# Side-chain swaps in a nanobody against SdhE

The target is the FAD assembly factor SdhE from Candidatus Pelagibacteraceae.

Target sequence: MNNTDFIKKLIFRSSHRGTKEMDLVLGGYFKKNYNTLSDKELVEFEKLLDFSDKILTDYFVMNKTNANVNGFEIVKKIKNYLEGQ

Starting nanobody, numbered sequentially: DVQLVESGGGLVQAGGSLRVSCAASGRTSSINVMGWFRQAPGKEREFVAAISFIFRSTYYADSVKGRFTISRDSAKNTVYLQMNSLKPEDTAVYYCAARAGKSITPVTPASLYNYWGQGTQVTVSS

Modelled complex:
């Protein structure tokens, strides 16, 4: 899979999660910022998408702690994006 | 320039129900989230429920999920908290809060809310 196809896949997965919250949080972030991400951060974003919407909503919307989610460096960038919206 | 006024507090027996209201006035078009917090004597103010106008979704603290329902009447700029199956532990001053500005999440920290009502007492007798 070339890099363009990988980016297209991540845009789709982040924007078609079945909840408006996660589409706006994850899809909104990635569509605007994917060009600024390192290869490591792109892989982290892919792994972040493997979490359920319940876990991610609890983390990003309900401010519940989760060590597995918090361990991704890209999460700080997503939080900054959400605060600036 | 936003004012929040709570009403509907009172005394109710355990197992009973009560509905509190929060009317918003002033420059309300910038409000993106409204919520309810509560504070019992000697305790910190805690999150109860929120309704996001951006996500069009409702959120609840685990301690009230399934018993409390937050709703909005946009025509009246009013948010309600329907409290069912009340317990003595629900006794507190209930505060309405509103959040303006660009921040979307999270919804639970009280420090992120710009506007607060005066509070309304809810007392649940055993």
């Amino acid at each position: 899979m070339n890099n363009t196809d990988f980016i297209k896949k991540l845009i789709f997965r982040s924007s078609h999660r079945g909840t408006k919250e996660m589409d706006l949080v994850l899809g909104g972030y990635f569509k605007k910022n994917y060009n600024t991400l390192s290869d490591k951060e792109l892989v982290e974003f892919e792994k972040l998408l493997d979490f359920s919407d319940k876990i991610l909503t609890d983390y990003f919307v309900m401010n519940k702690t989760n060590a597995n989610v918090n361990g991704f460096e890209i999460v700080k960038k997503i939080k900054n994006y959400l605060e600036g919206q | 320039d936003v004012q929040l006024v709570e009403s509907g507090g009172g005394l109710v027996q355990a197992g009973g129900s009560l509905r509190v209201s929060c009317a918003a006035s002033g420059r309300t078009s910038s409000i993106n989230v409204m919520g309810w917090f509560r504070q019992a004597p000697g305790k910190e103010r805690e999150f109860v429920a929120a309704i996001s106008f951006i996500f069009r979704s409702t959120y609840y603290a685990d301690s009230v999920k399934g018993r409390f329902t937050i709703s909005r009447d946009s025509a009246k700029n009013t948010v309600y908290l329907q409290m069912n199956s009340l317990k003595p532990e629900d006794t507190a001053v209930y505060y309405c809060a509103a959040r303006a500005g660009k921040s979307i999440t999270p919804v639970t920290p009280a420090s992120l809310y710009n506007y607060w009502g005066q509070g309304t007492q809810v007392t649940v007798s055993s």

Every structure and binding effect here is computed, not measured.

Trial 1. Q: In the binder's CDR2, Tyr59 hydrogen-bonds to target Glu21 and rests against target Val61 and Met62. What is the net effect of Y59D? A: A large predicted loss in binding, with no reliable pose. Aspartate probably forfeits the ring's packing while bringing negative charge near Glu21. The starting design remains the template, the best design so far.

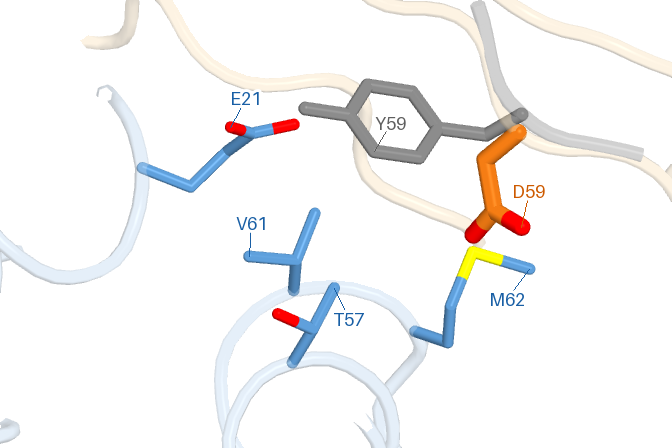
Y59D laid onto the earlier design's pose, with the old side chain gray, the new one orange, and target Glu21, Val61 and Met62 blue. Here and below, any dashes link polar atoms that lie close in one sampled model; the text goes by what most predictions agree on, which may be fewer bonds.

Trial 2. Q: Binder Phe55 in CDR2 lies against target Glu21 and Leu24, while Ile104 in CDR3 grazes target Leu82 and Gln85. Does binding drop with F55H+I104M? A: Yes, predicted binding drops, and the template stays. His55 keeps both partners and Met104 leans on Gln85. The more polar histidine may suit Leu24 less well, though either swap could be responsible.

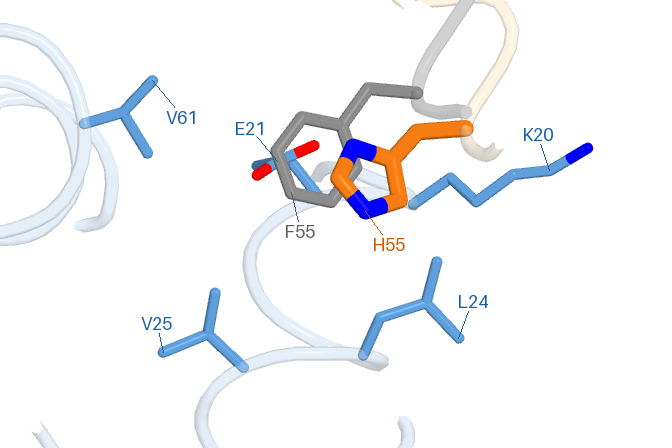
F55H beside target Lys20, Glu21 and Leu24.

Trial 3. Q: Y59W puts a larger ring where the binder's tyrosine meets target Glu21, Val61 and Met62. Does it bind better or worse than the template? A: Far worse, by prediction, so tyrosine stays. No convincing pose emerges. Aromatic character alone seems insufficient: tryptophan lacks the hydroxyl and may be too bulky.

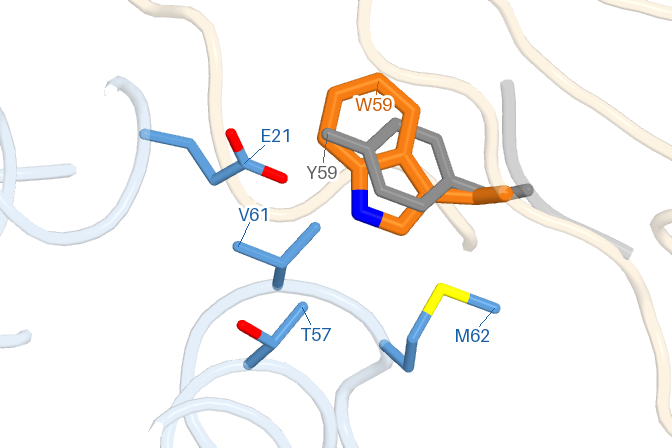
Y59W with target Glu21, Val61 and Met62.

Trial 4. Q: Binder Thr105 in CDR3 sits against target Val61. How does T105G affect the bound state? A: It is predicted to be stabilised, and this becomes the template. Gly105 only brushes target Leu82, but binder Phe55 now reaches Val61 and binder Ser103 hydrogen-bonds to Leu82's backbone. Removing a branched side chain may let the loops settle closer.

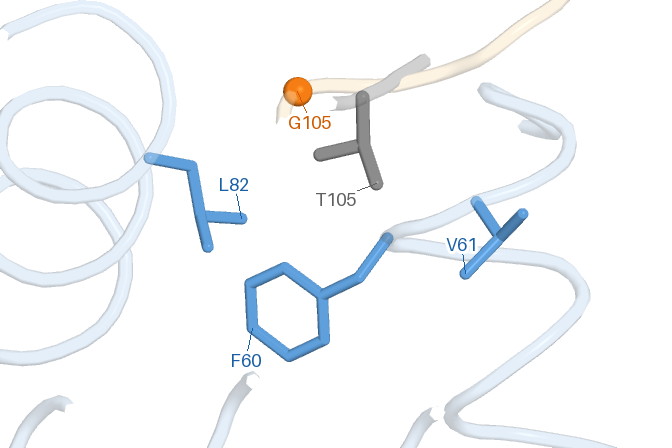
T105G near target Phe60, Val61 and Leu82.

Trial 5. Q: What is the net effect of S103G, given binder Ser103's hydrogen bond to the backbone of target Leu82? A: Essentially none on predicted binding, and the template keeps serine. Gly103 loses the bond and merely skims target Leu82 and Gln85, suggesting that this bond adds little.

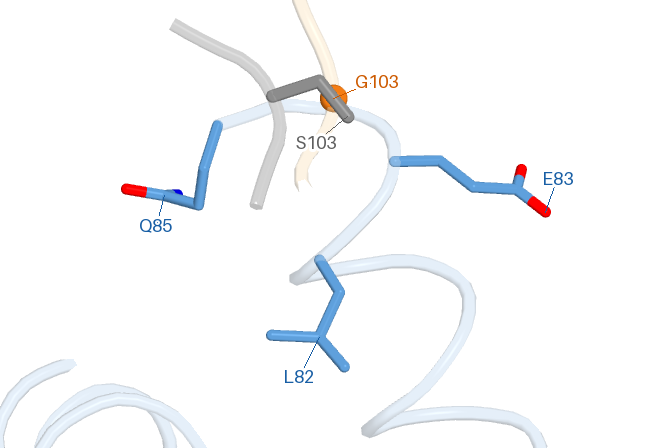
S103G alongside target Leu82, Glu83 and Gln85.

Trial 6. Q: In CDR3, Pro106 contacts target Val61 and Asn63. Binder Val107 nestles against Val61 with a backbone-to-backbone hydrogen bond, and binder Thr108 touches target Met62 and bonds to its backbone. Does binding drop with P106L+V107G+T108S? A: Yes, predicted binding falls steeply, leaving the template unchanged. The variant has no dependable pose. Trimming two side chains and loosening the backbone may undo this segment's fit, but no single swap can be blamed.

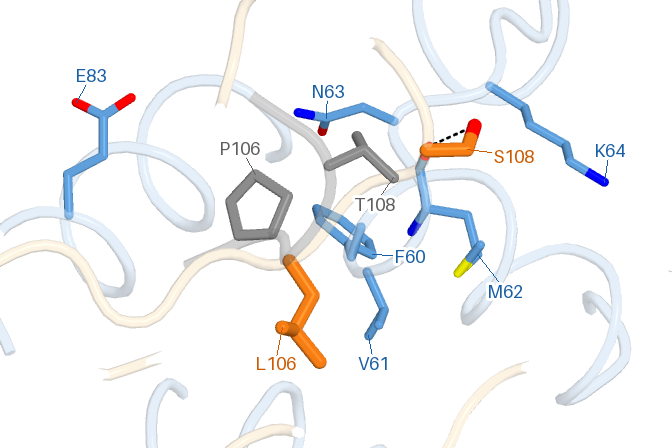
P106L and T108S with target Val61, Met62 and Asn63.

Trial 7. Q: Binder Ile54 in CDR2 grazes target Lys20 and Leu24, binder Tyr59 engages target Glu21, Val61 and Met62, and Pro109 in CDR3 brushes target Asn63. Does I54L+Y59T+P109N bind better or worse? A: Worse in the prediction, so it is set aside. The pose changes: Leu54 meets target Thr19, Thr59 touches Met62 and hydrogen-bonds to its backbone, and Asn109 has no lasting contact. Losing tyrosine's link to Glu21 is a plausible cause, consistent with the earlier swaps there, but is not isolated.

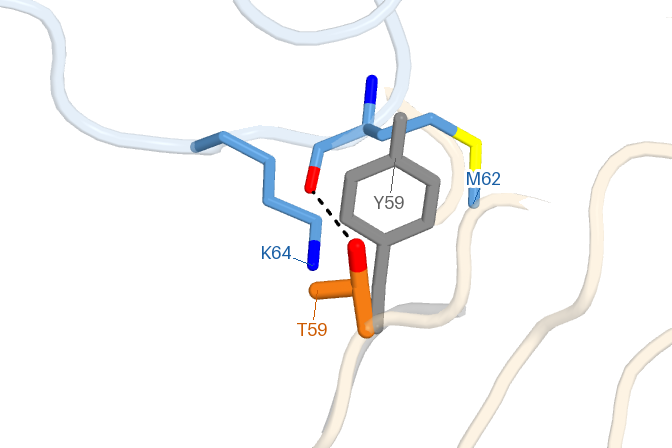
Y59T near target Met62 and Lys64, with the old binder laid onto the new pose.

Trial 8. Q: Binder Ser57 in CDR2 hydrogen-bonds to target Glu21. What does S57N do to the bound state? A: Its computed stability is about the same, and serine stays. Asn57 also bonds to Glu21, so an amide can apparently stand in for the hydroxyl as donor.

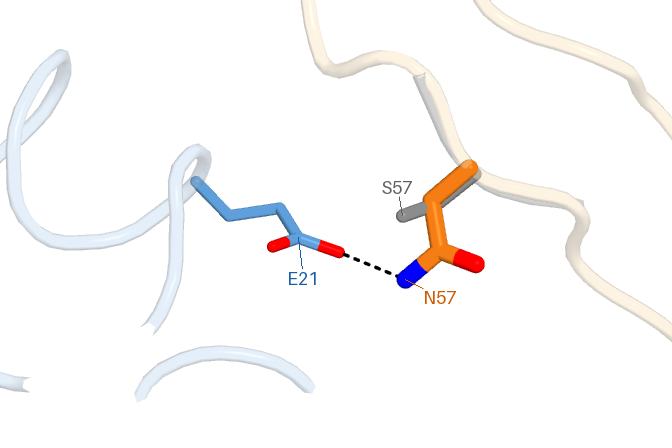
S57N next to target Glu21.

Trial 9. Q: The binder's Ser57 bonds to target Glu21, its Lys102 in CDR3 lies along target Gln85, and its Pro109 skims target Asn63. What is the net effect of S57P+K102L+P109V? A: A large predicted loss, so the template stands. The binder cannot be placed with confidence. Proline at 57 cannot donate a hydrogen bond and may distort CDR2, although the other swaps could contribute.

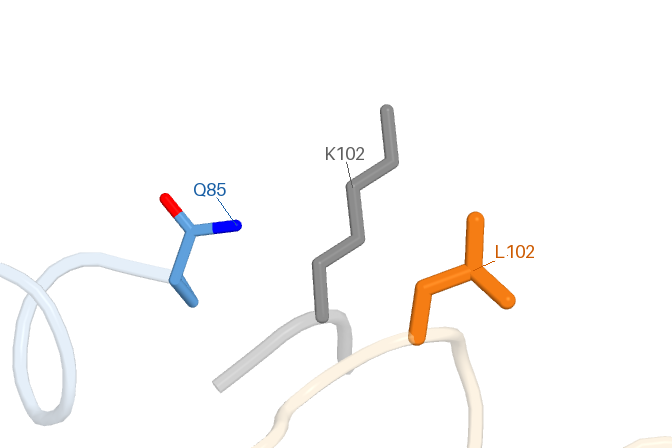
K102L beside target Gln85.

Trial 10. Q: Binder Ile104 now rests on target Leu82, and their backbones share a hydrogen bond. Does binding drop with I104Y? A: No, predicted binding holds about steady, and isoleucine is retained. Tyr104 keeps both interactions, while binder Tyr59 loses its packing against target Glu21. A backbone bond needs no particular side chain, which may explain the tolerance.

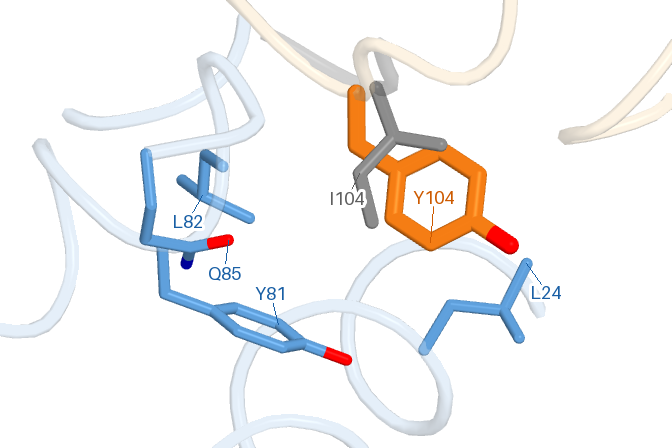
I104Y among target Leu24, Tyr81, Leu82 and Gln85.

Trial 11. Q: Binder Pro106 contacts target Val61 and Asn63, while Leu112, further along CDR3, has no consistent partner. Does P106A+L112K bind better or worse? A: Better; predicted binding improves, and both swaps join the template. Ala106 preserves proline's contacts, and Lys112 lies against target Glu83, forming a salt bridge. That charge pair is an appealing explanation, though neither swap is tested alone.

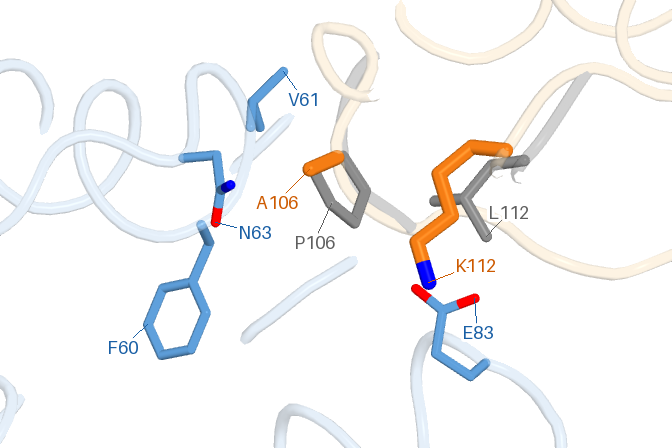
P106A+L112K with target Val61, Asn63 and Glu83.

Trial 12. Q: Binder Ser103 now hydrogen-bonds to target Glu83 and the backbone of target Leu82. Binder Ile104 has its packing and backbone bond with Leu82, and binder Pro109 rests on target Asn63. How does S103I+I104V+P109V affect the bound state? A: It is predicted to be strongly destabilised, and the swaps are discarded. Ile103 touches Glu83 without serine's bonds, Val104 keeps only the backbone bond, and Val109 still meets Asn63. Target Val61 gains a backbone bond to binder Ala106 but loses binder Phe55. Thinner packing at 104 and a greasy group beside a charge may both hurt.

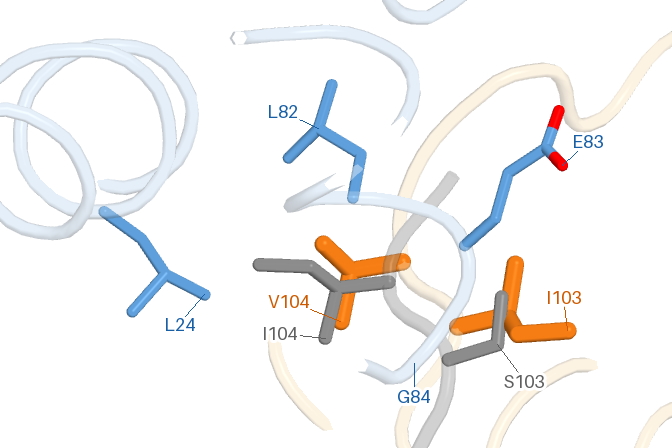
S103I and I104V near target Leu24, Leu82 and Glu83.

Trial 13. Q: Binder Ile54 lightly touches target Lys20 and Leu24, and binder Lys112 pairs with target Glu83. What is the net effect of I54G+K112N? A: A large loss in predicted binding, so the template holds. Gly54 just grazes Leu24, Asn112 has no stable contact, and binder Phe55 parts from target Val25. The missing salt bridge probably matters, though glycine may also loosen CDR2.

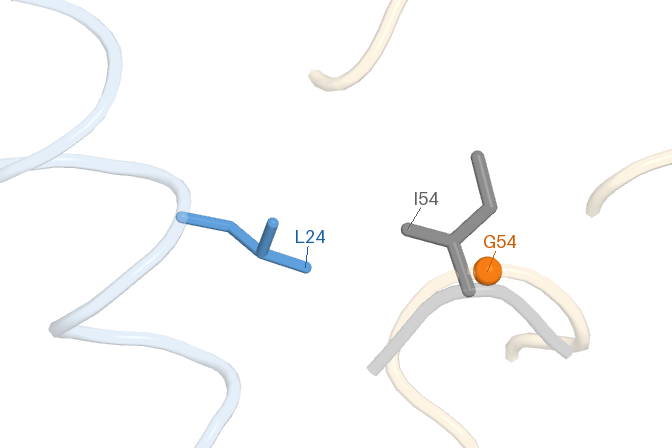
I54G next to target Leu24.

Trial 14. Q: The binder's Ile54 skims target Lys20 and Leu24, its Ser103 bonds to target Leu82 and Glu83, and its Ile104 holds Leu82 through side chain and backbone. What does I54A+S103P+I104L do to the bound state? A: It is stabilised in the prediction, giving a new template. Ala54 makes no persistent contact and Pro103 only brushes target Gln85. Leu104 loses the backbone bond but fits against Leu24, Leu82 and Gln85, and binder Lys102 bonds to the backbone of target Gly84. Binder Phe55 trades target Val25 and Val61 for Lys20, whose positive charge no longer lies near binder Arg56. Broader packing and less repulsion may outweigh the lost bonds, with the credit undivided among the swaps.

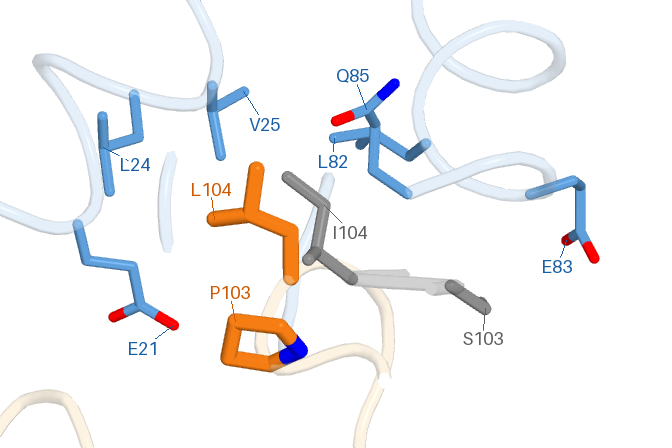
I104L and S103P among target Leu24, Leu82, Glu83 and Gln85.

Trial 15. Q: Binder Ser57 now only grazes target Glu21, while binder Leu104 spans target Leu24, Leu82 and Gln85. Does S57G+L104I bind better or worse? A: Far worse, as computed, and neither swap is kept. Gly57 still grazes Glu21, Ile104 sits on Glu21 and Leu24, and binder Lys102 loses its bond to target Gly84. Binder Ala106 gains a backbone bond with target Phe60. Isoleucine served in earlier templates, so it may fit poorly only in this remodelled loop, or glycine may unsettle CDR2.

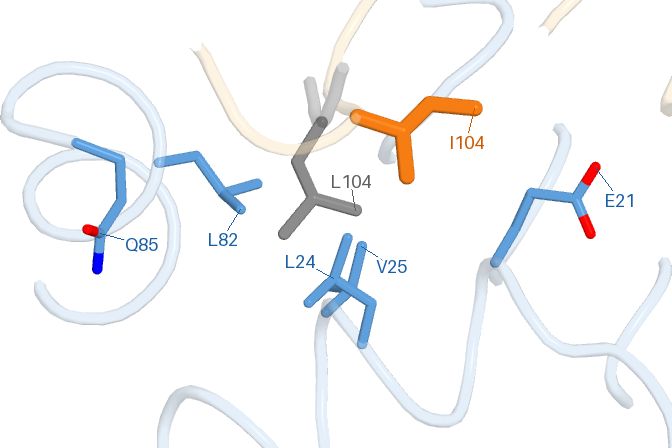
L104I with target Glu21, Leu24, Leu82 and Gln85.

Trial 16. Q: Binder Thr108 lies against target Met62. How does T108L affect the bound state? A: It is predicted to be greatly destabilised, so threonine stays. With no trustworthy pose, contacts cannot show why, but leucine may be too large for the space.

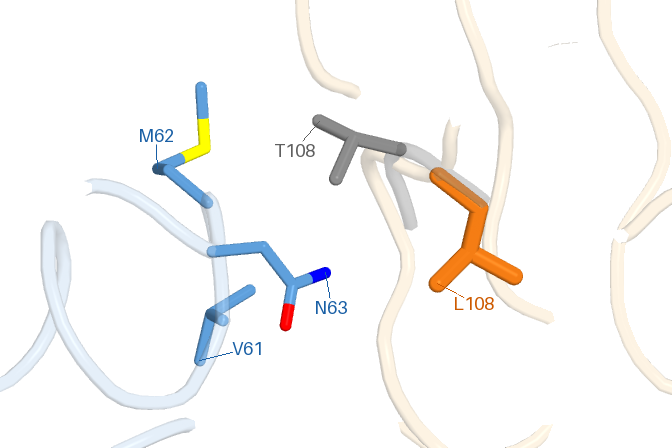
T108L beside target Val61, Met62 and Asn63.

The best design is the template from trial 14, carrying I54A+S103P+I104L+T105G+P106A+L112K. Its interface is confidently modelled, and it is predicted to bind far better than the start.

Final sequence: DVQLVESGGGLVQAGGSLRVSCAASGRTSSINVMGWFRQAPGKEREFVAAISFAFRSTYYADSVKGRFTISRDSAKNTVYLQMNSLKPEDTAVYYCAARAGKPLGAVTPASKYNYWGQGTQVTVSS

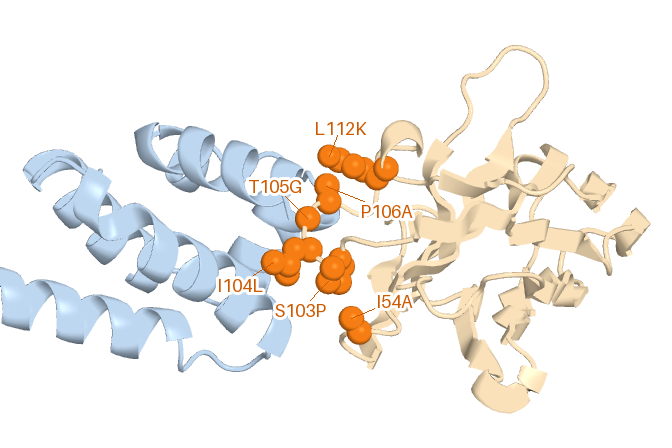
The whole final complex, with the target pale blue, the binder pale orange and side chains that differ from the start as orange spheres.

For this target, the predictions favor tyrosine at binder position 59, offering a hydroxyl to target Glu21 and a ring to target Val61 and Met62. Beside it, binder Phe55 covers target Lys20, Glu21 and Leu24. The binder's Val107 pairs backbones with Val61, its compact Thr108 meets Met62, and its framework Asp62 forms a salt bridge with target Lys64.

Elsewhere in CDR3, they favor glycine at 105, the only gain traced to a single swap. Grouped swaps point to leucine at 104 between target Leu24 and Leu82, lysine at 112 opposite target Glu83, and a loop shape that lets binder Lys102 reach target Gly84 and Gln85.

They argue against replacing binder Tyr59 or putting leucine at 108 and, less certainly, against glycine at 54, 57 or 107 and proline at 57. Not every hydrogen bond needs preserving: those made by binder Ser103 appear dispensable.